# Shaping a minibinder for chorismate mutase

The target is a chorismate mutase from Alphaproteobacteria, possibly a single domain of it: MTEVRMGVDAVDRELVQLLKRRFGYMDAAARIKPERGLVRDEPRKAQVIENVRRHAAEAGIPDQPIADLWDRLIEASIAYEFEKFDRMRG

Our starting binder has 87 residues: GGGEEEGLSEEERKERIKRELKREFEELFEEALKELKKLGSGSKKARRKVIREFARRALKLIAKVEEDDELFEFALEEAMKYVKELQ

Predicted complex (target, then binder):
């Protein structure tokens, strides 16, 4: 029990570091986009979800639950990007 | 191993990468400028789409160096410079 819990904790720390890298993209995007209206890109969101669904299936993990998680992650990323966009110009 | 990679200083390697990035950004900019020139003062939606595509491709270039703070900032400054010129 304790050893399994510690193993998951280590994986979760690595996942958060990857998420940090991913949010670094939102930081860069907020700096280079000239208009607030360019932050949200629904066709791009759909493409990212489809890509991750395929990656999950190839990895042998539940693809639809992972796609659902990515939908929430993308929305958090968009909100983060909006906040950064506004802060850099306010 | 590393004889030839060891033969370049870290500063020389970064300068080479910066020159390559600068060339790539210039190519992206010229392509975007060419598309904007075709549009003239036409549709604002069409011009916005060109700038969106430039930003998307610029982010791909920035991603290539995201783990090196110096190169990342250099790439970002290049992208921002050209976005201002496209507006």

The site is a mostly helical patch of the target, where Tyr25, Ala28, Ala29 and Ile32 offer nonpolar surface alongside charged Arg21 and Arg31. A loop carrying Lys33, Pro34 and Glu35 leads on to Leu38.

Every structure and outcome here is computed, and none is confirmed by experiment. Each candidate is compared with the best design so far, the incumbent.

## p.Leu59Phe

Leu59 sits in the binder's third helix, with no reliable contacts because the starting design has no settled placement on the target. How would p.Leu59Phe change the interaction?

It is predicted to weaken it. The candidate cannot be placed either, so contacts offer no explanation.

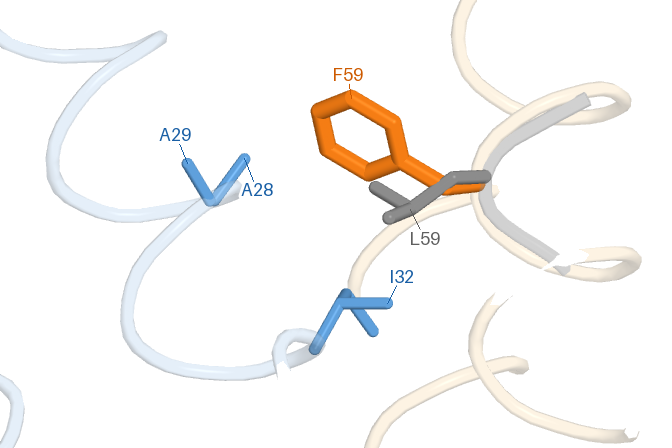
The binder's p.Leu59Phe swap, old side chain gray and new orange, with target Ala28, Ala29 and Ile32 in blue. Dashes in these pictures mark polar contacts in a single prediction; only those that persist from model to model count as bonds in the text.

## p.Ala55Leu + p.Met80Val

The binder's Ala55, in helix 3, and Met80, in helix 4, likewise have no known partners. Does the version with leucine and valine here improve on the incumbent?

Yes, predicted binding improves, and this becomes the incumbent. The binder now docks, with Leu55 against target Ile32 and Lys33, and Val80 against target Arg31 and Ile32. Flanking that isoleucine with nonpolar groups plausibly helps, though neither swap can claim sole credit.

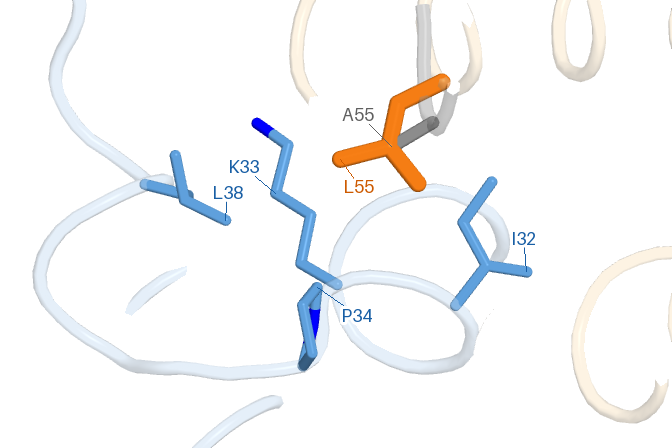
The p.Ala55Leu swap beside target Ile32, Lys33, Pro34 and Leu38.

## p.Ala63Ile + p.Ala79Val + p.Gln87Gly

The binder's Ala63 (helix 3), Ala79 (helix 4) and terminal Gln87 rest on target Tyr25, Ile32 and Pro34, respectively. Is enlarging both alanines while removing the glutamine side chain a gain or a loss?

A predicted loss, with no dependable docking. Branched side chains may crowd the interface, or glycine may give up a useful contact.

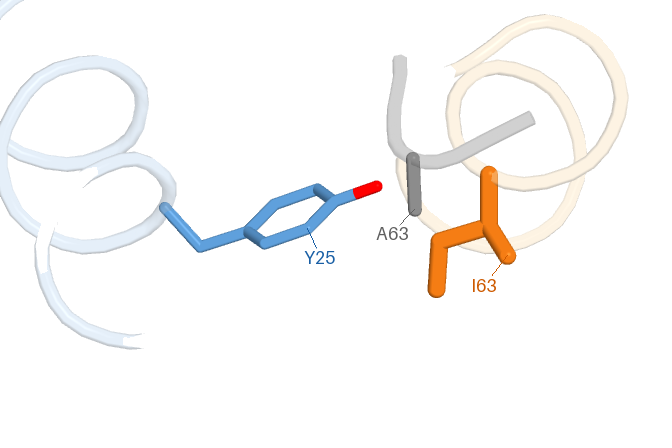
The p.Ala63Ile swap beside target Tyr25.

## p.Arg48Phe + p.Arg52Met

In binder helix 3, Arg48 forms a salt bridge with target Glu35. Arg52 forms another with target Asp41, and lies against target Leu38 while hydrogen-bonding to its backbone. What would two nonpolar replacements do?

They would sharply weaken modelled binding. The placement becomes uncertain, perhaps because neither new side chain can make those polar links.

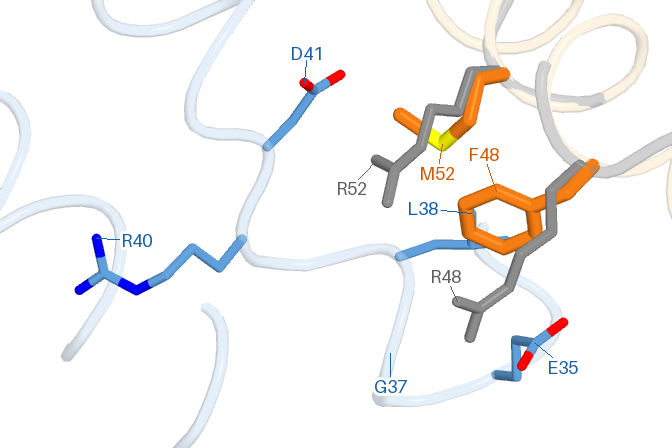
The p.Arg48Phe + p.Arg52Met swaps near target Glu35, Leu38 and Asp41.

## p.Val80Asp

Binder Val80 leans on target Arg31 and Ile32. Does an aspartate here bind better than the incumbent?

No, predicted binding is on a par, and valine stays. Asp80 only grazes those residues. Attraction to the arginine might offset the lost packing, or this position may simply be forgiving.

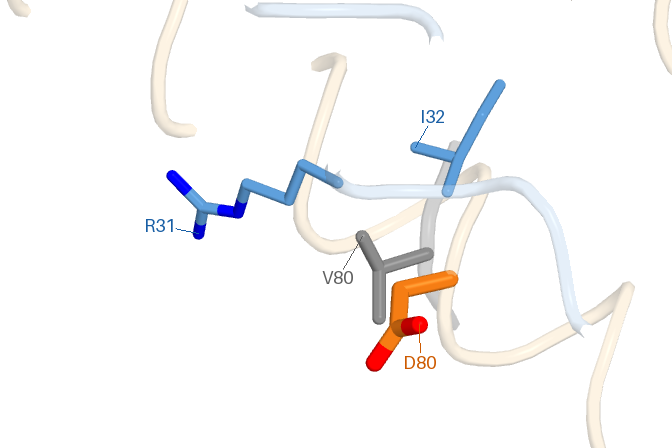
The p.Val80Asp swap beside target Arg31 and Ile32.

## p.Arg52Trp

Binder Arg52 holds target Leu38 and Asp41. Would you call tryptophan in its place a gain or a loss?

A large loss, by prediction, leaving no clear binding arrangement. This lone swap suggests that the incumbent relies on the arginine's polar links, has no room for a bulky ring, or both.

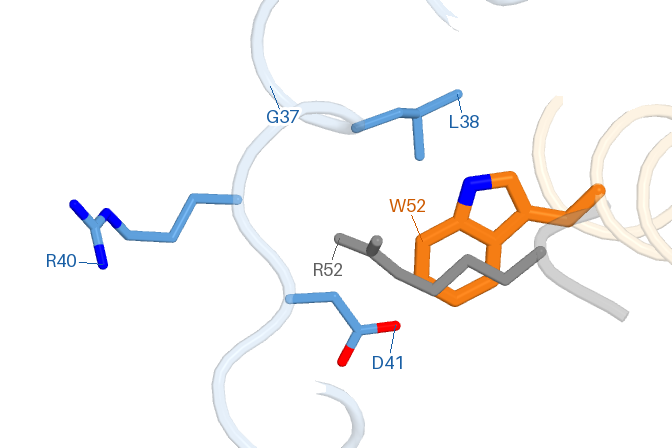
The p.Arg52Trp swap near target Gly37, Leu38, Arg40 and Asp41.

## p.Arg48Asn + p.Leu55Tyr

Binder Arg48 pairs with target Glu35, while binder Leu55 covers target Ile32 and Lys33. How would asparagine and tyrosine alter the interaction?

They are expected to weaken it greatly, and the binder finds no definite seat. Asparagine lacks the charge for a salt bridge and tyrosine may be too large, but we cannot separate the effects.

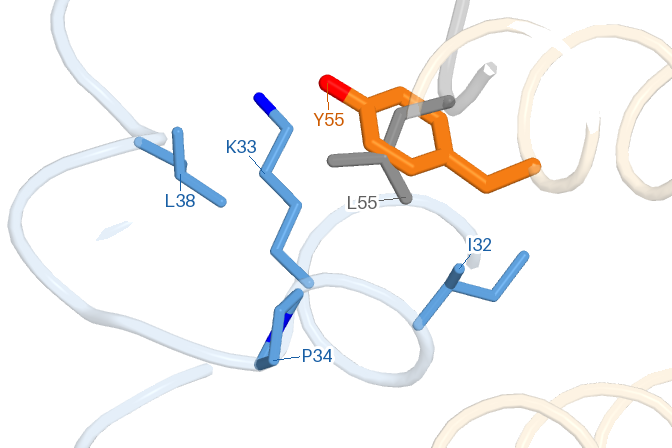
The p.Leu55Tyr swap beside target Ile32, Lys33, Pro34 and Leu38.

## p.Arg48Ser + p.Leu59Phe + p.Leu76Trp

Besides Arg48, the partner of target Glu35, this candidate changes two binder leucines. Leu59 meets target Ala28, Ala29 and Ile32, and Leu76, in helix 4, meets target Ala28 and Arg31. Has binding improved over the incumbent?

No, computed binding falls steeply, with no trustworthy placement. The target's alanines allow close approach, which aromatic rings may obstruct, and the missing salt bridge could also matter.

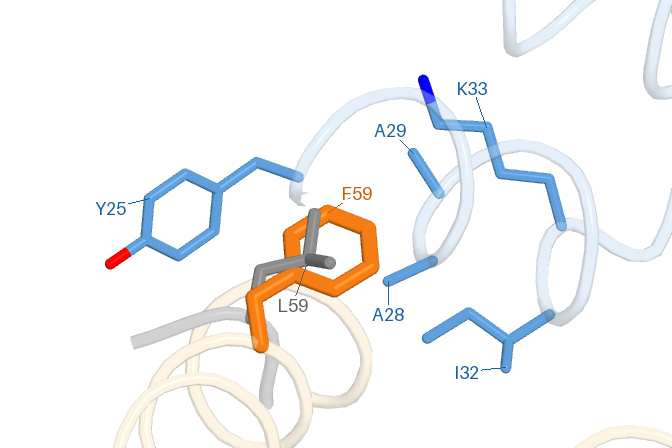
The p.Leu59Phe swap near target Tyr25, Ala28, Ala29 and Ile32.

## p.Arg52Glu + p.Val83Arg

Binder Arg52 engages target Leu38 and Asp41, and Val83, in binder helix 4, touches target Pro34. Is reversing one charge and adding another a gain or a loss?

Seemingly a loss in the prediction, and the docking is unresolved. Repulsion between Glu52 and target Asp41 is plausible, while the share due to Arg83 is unknown.

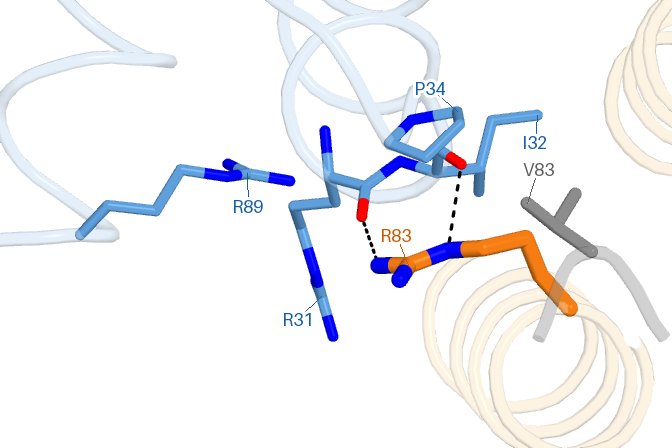
The p.Val83Arg swap near target Arg31, Ile32, Pro34 and Arg89.

## p.Ile62Leu

Ile62, in binder helix 3, sits against target Ile32. How would leucine, the same size but differently branched, change the interaction?

It would strengthen predicted binding, giving a new incumbent. Leu62 only brushes target Tyr25, Ala28 and Ile32. Elsewhere, binder Ile51, Phe72 and Leu76 gain contact with target Pro34, Ala28 and Ile32, respectively, while binder Leu59 leaves target Ala28, Ala29 and Ile32. The benefit probably comes from this wider resettling.

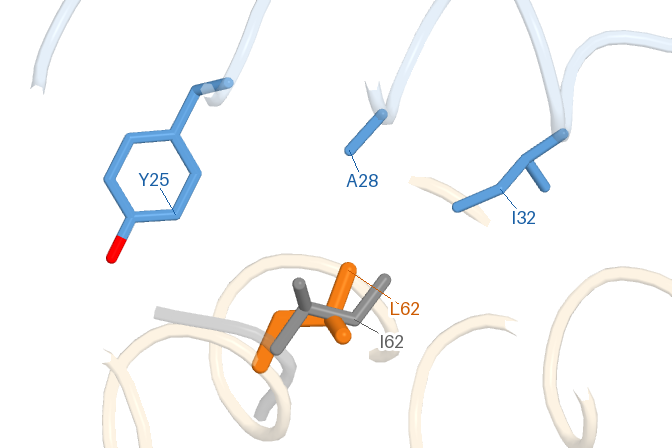
The p.Ile62Leu swap beside target Tyr25, Ala28 and Ile32.

## p.Ala63Pro

Ala63, late in binder helix 3, rests on target Tyr25. Does the proline version bind better than the incumbent?

No, modelled binding declines severely, and no reliable complex emerges. Proline restricts the backbone and cannot donate a helical hydrogen bond, which this particular arrangement may not accommodate.

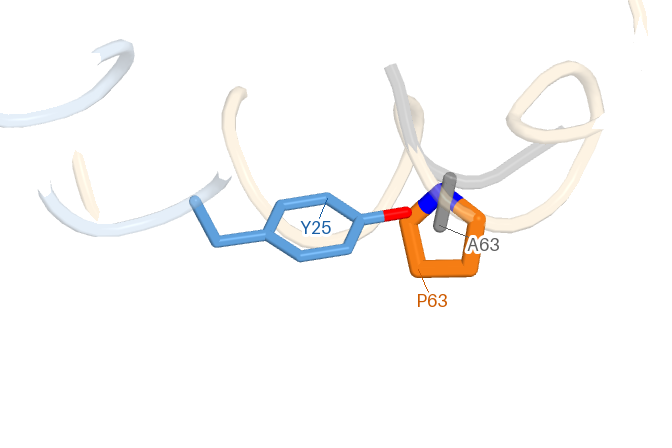
The p.Ala63Pro swap beside target Tyr25.

## p.Gln87Val

The binder's Gln87 lies against target Pro34. Is valine a gain or a loss, in your view?

A heavy predicted loss, with the binder's position left in doubt. A short, branched side chain may lack the reach or polarity this chain end needs.

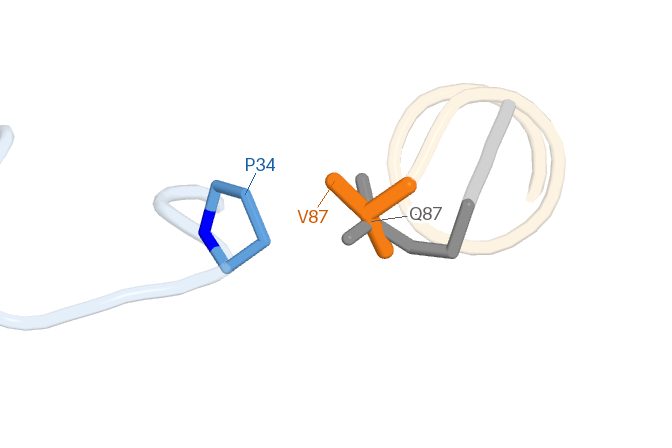
The p.Gln87Val swap beside target Pro34.

## p.Leu55Ala + p.Leu76Val + p.Val83Arg

All three binder residues touch target Ile32. Leu55 also meets target Lys33, Leu76 target Ala28 and Arg31, and Val83 target Pro34. What would two smaller side chains and an arginine do?

They are predicted to strengthen the interaction, and all three carry forward. Arg83 hydrogen-bonds to the backbone of target Arg31 and Ile32 and lies on Pro34, despite the like charge of target Arg89 nearby. Val76 keeps the leucine's partners, while Ala55 skims target Ile32, Lys33 and Pro34.

Binder Leu59 regains its lost contacts, but binder Arg48 leaves target Gly37 and Leu38, and Arg52 loses its hydrogen bond to Leu38. Arginine suits the exposed carbonyls at a helix end, so the grip may have shifted toward Arg83, though the credit belongs to the trio.

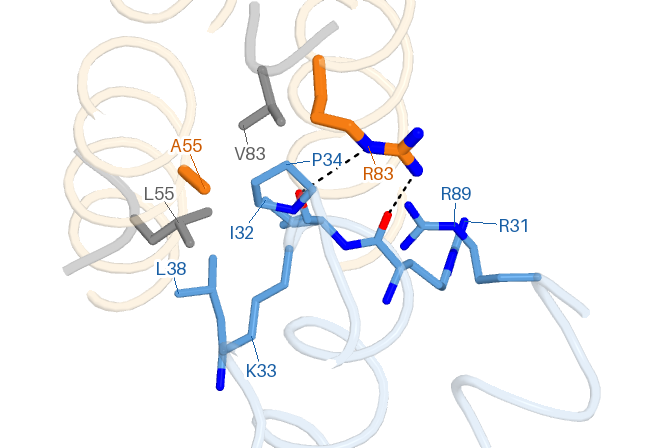
The p.Leu55Ala + p.Val83Arg swaps near target Arg31, Ile32, Pro34 and Arg89.

## p.Arg52Ala + p.Ala63Pro

Binder Arg52 now merely rests on target Leu38, and binder Ala63 hardly reaches target Tyr25. Do alanine and proline improve on the incumbent?

Yes, computed binding improves, and both are kept. Ala52 still touches target Leu38, Pro63 settles against Tyr25, and binder Val80 gains contact with target Ile32. Binder Glu66 and Glu67 lose packing against target Tyr25 and Arg21, respectively.

With its polar links already gone, the arginine is probably dispensable. Proline, so costly earlier, may suit the shifted interface or depend on its companion swap.

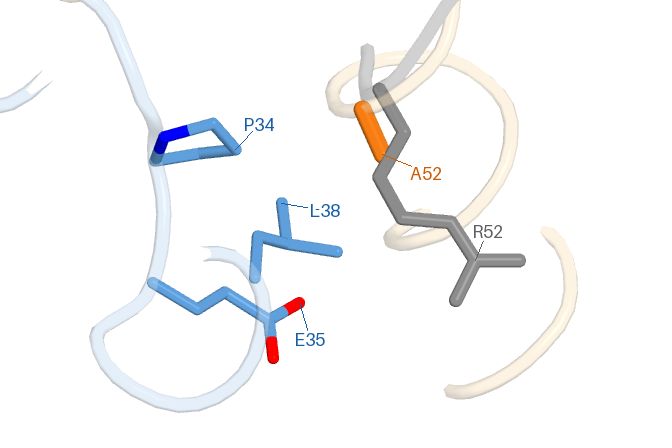
The p.Arg52Ala swap near target Pro34, Glu35 and Leu38.

## p.Glu66Phe + p.Ala79Met

Glu66, in a binder loop, makes a salt bridge with target Arg21 and a hydrogen bond with Tyr25. Binder Ala79 touches target Ile32. Are larger, nonpolar side chains a gain or a loss?

A large loss in modelled binding. Phe66 and Met79 still touch target Arg21 and Ile32, but both polar links vanish. Binder Ala52, Leu59 and Phe72 also lose target Leu38, Lys33 and Ala28, respectively. The lost links, crowding by methionine, or both may be responsible.

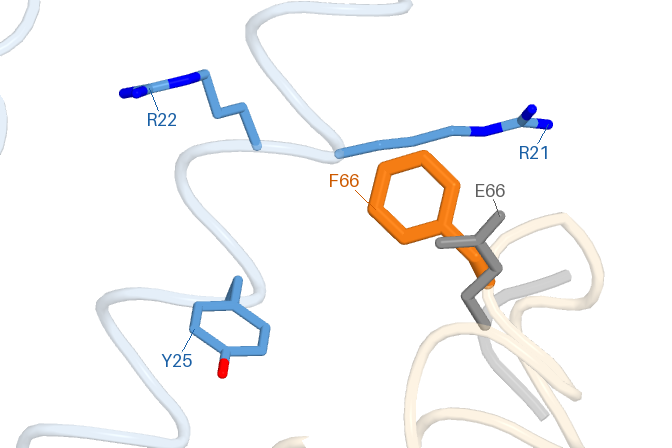
The p.Glu66Phe swap near target Arg21, Arg22 and Tyr25.

## p.Glu66Asp + p.Glu67Gly

Both binder loop glutamates pair with target Arg21, and Glu66 also hydrogen-bonds to target Tyr25. How would aspartate and glycine change the interaction?

They likely wouldn't change predicted binding, so the incumbent stays. Asp66 keeps both polar links and rests against target Tyr25, while Gly67 makes no lasting contact. One well-placed acid appears sufficient.

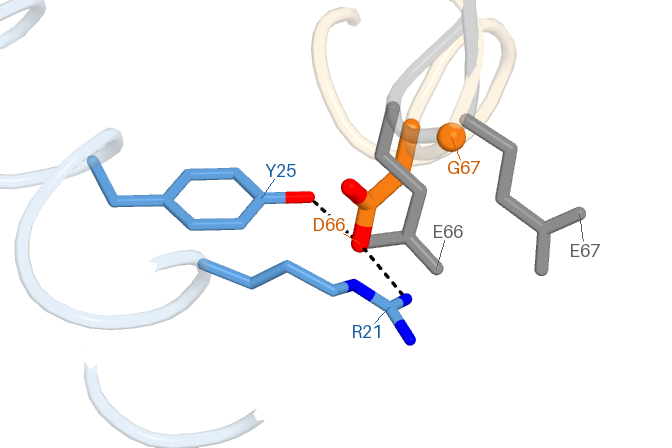
The p.Glu66Asp + p.Glu67Gly swaps beside target Arg21 and Tyr25.

## What the target asks of a binder

The best design carries p.Arg52Ala + p.Ile62Leu + p.Ala63Pro + p.Leu76Val + p.Met80Val + p.Val83Arg, with position 55 back at alanine. Its interface is confidently modelled, and it is predicted to bind far better than the start.

Its sequence is: GGGEEEGLSEEERKERIKRELKREFEELFEEALKELKKLGSGSKKARRKVIAEFARRALKLLPKVEEDDELFEFAVEEAVKYRKELQ

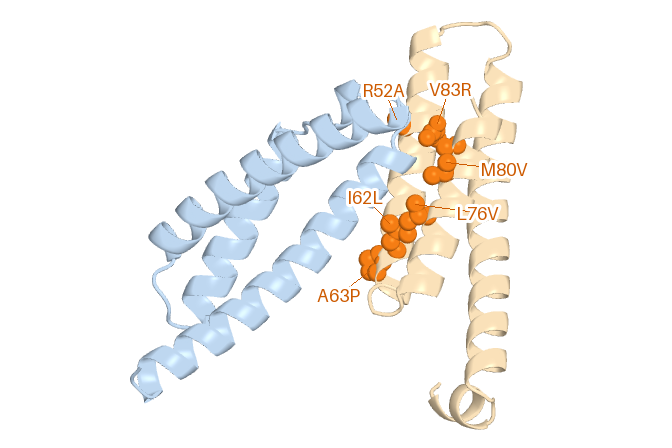
The whole complex, target pale blue and binder pale orange, with side chains that differ from the start as orange spheres.

The predictions favor a compact nonpolar face around target Ala28 and Ile32, supplied by binder Ala55, Leu59, Val76, Ala79 and the more tolerant position 80. Binder Leu62, Pro63 and Phe72 cover target Tyr25.

Around that face, they favor polar partners: an acid at binder position 66 for target Arg21 and Tyr25, Glu73 for target Arg31, and Arg48 for target Glu35. Binder Arg83 and Gln87 reach the target's backbone where its helix turns into a loop.

They argue against tryptophan at binder position 52, phenylalanine at 59 and valine at 87. Aromatics at 55, 66 or 76 and larger residues at 79 also look unfavorable, though they appear only in combined swaps. Preferences at 52, 55, 63 and 83 seem to depend on their surroundings, so a swap that loses in one setting can deserve another look once the interface shifts.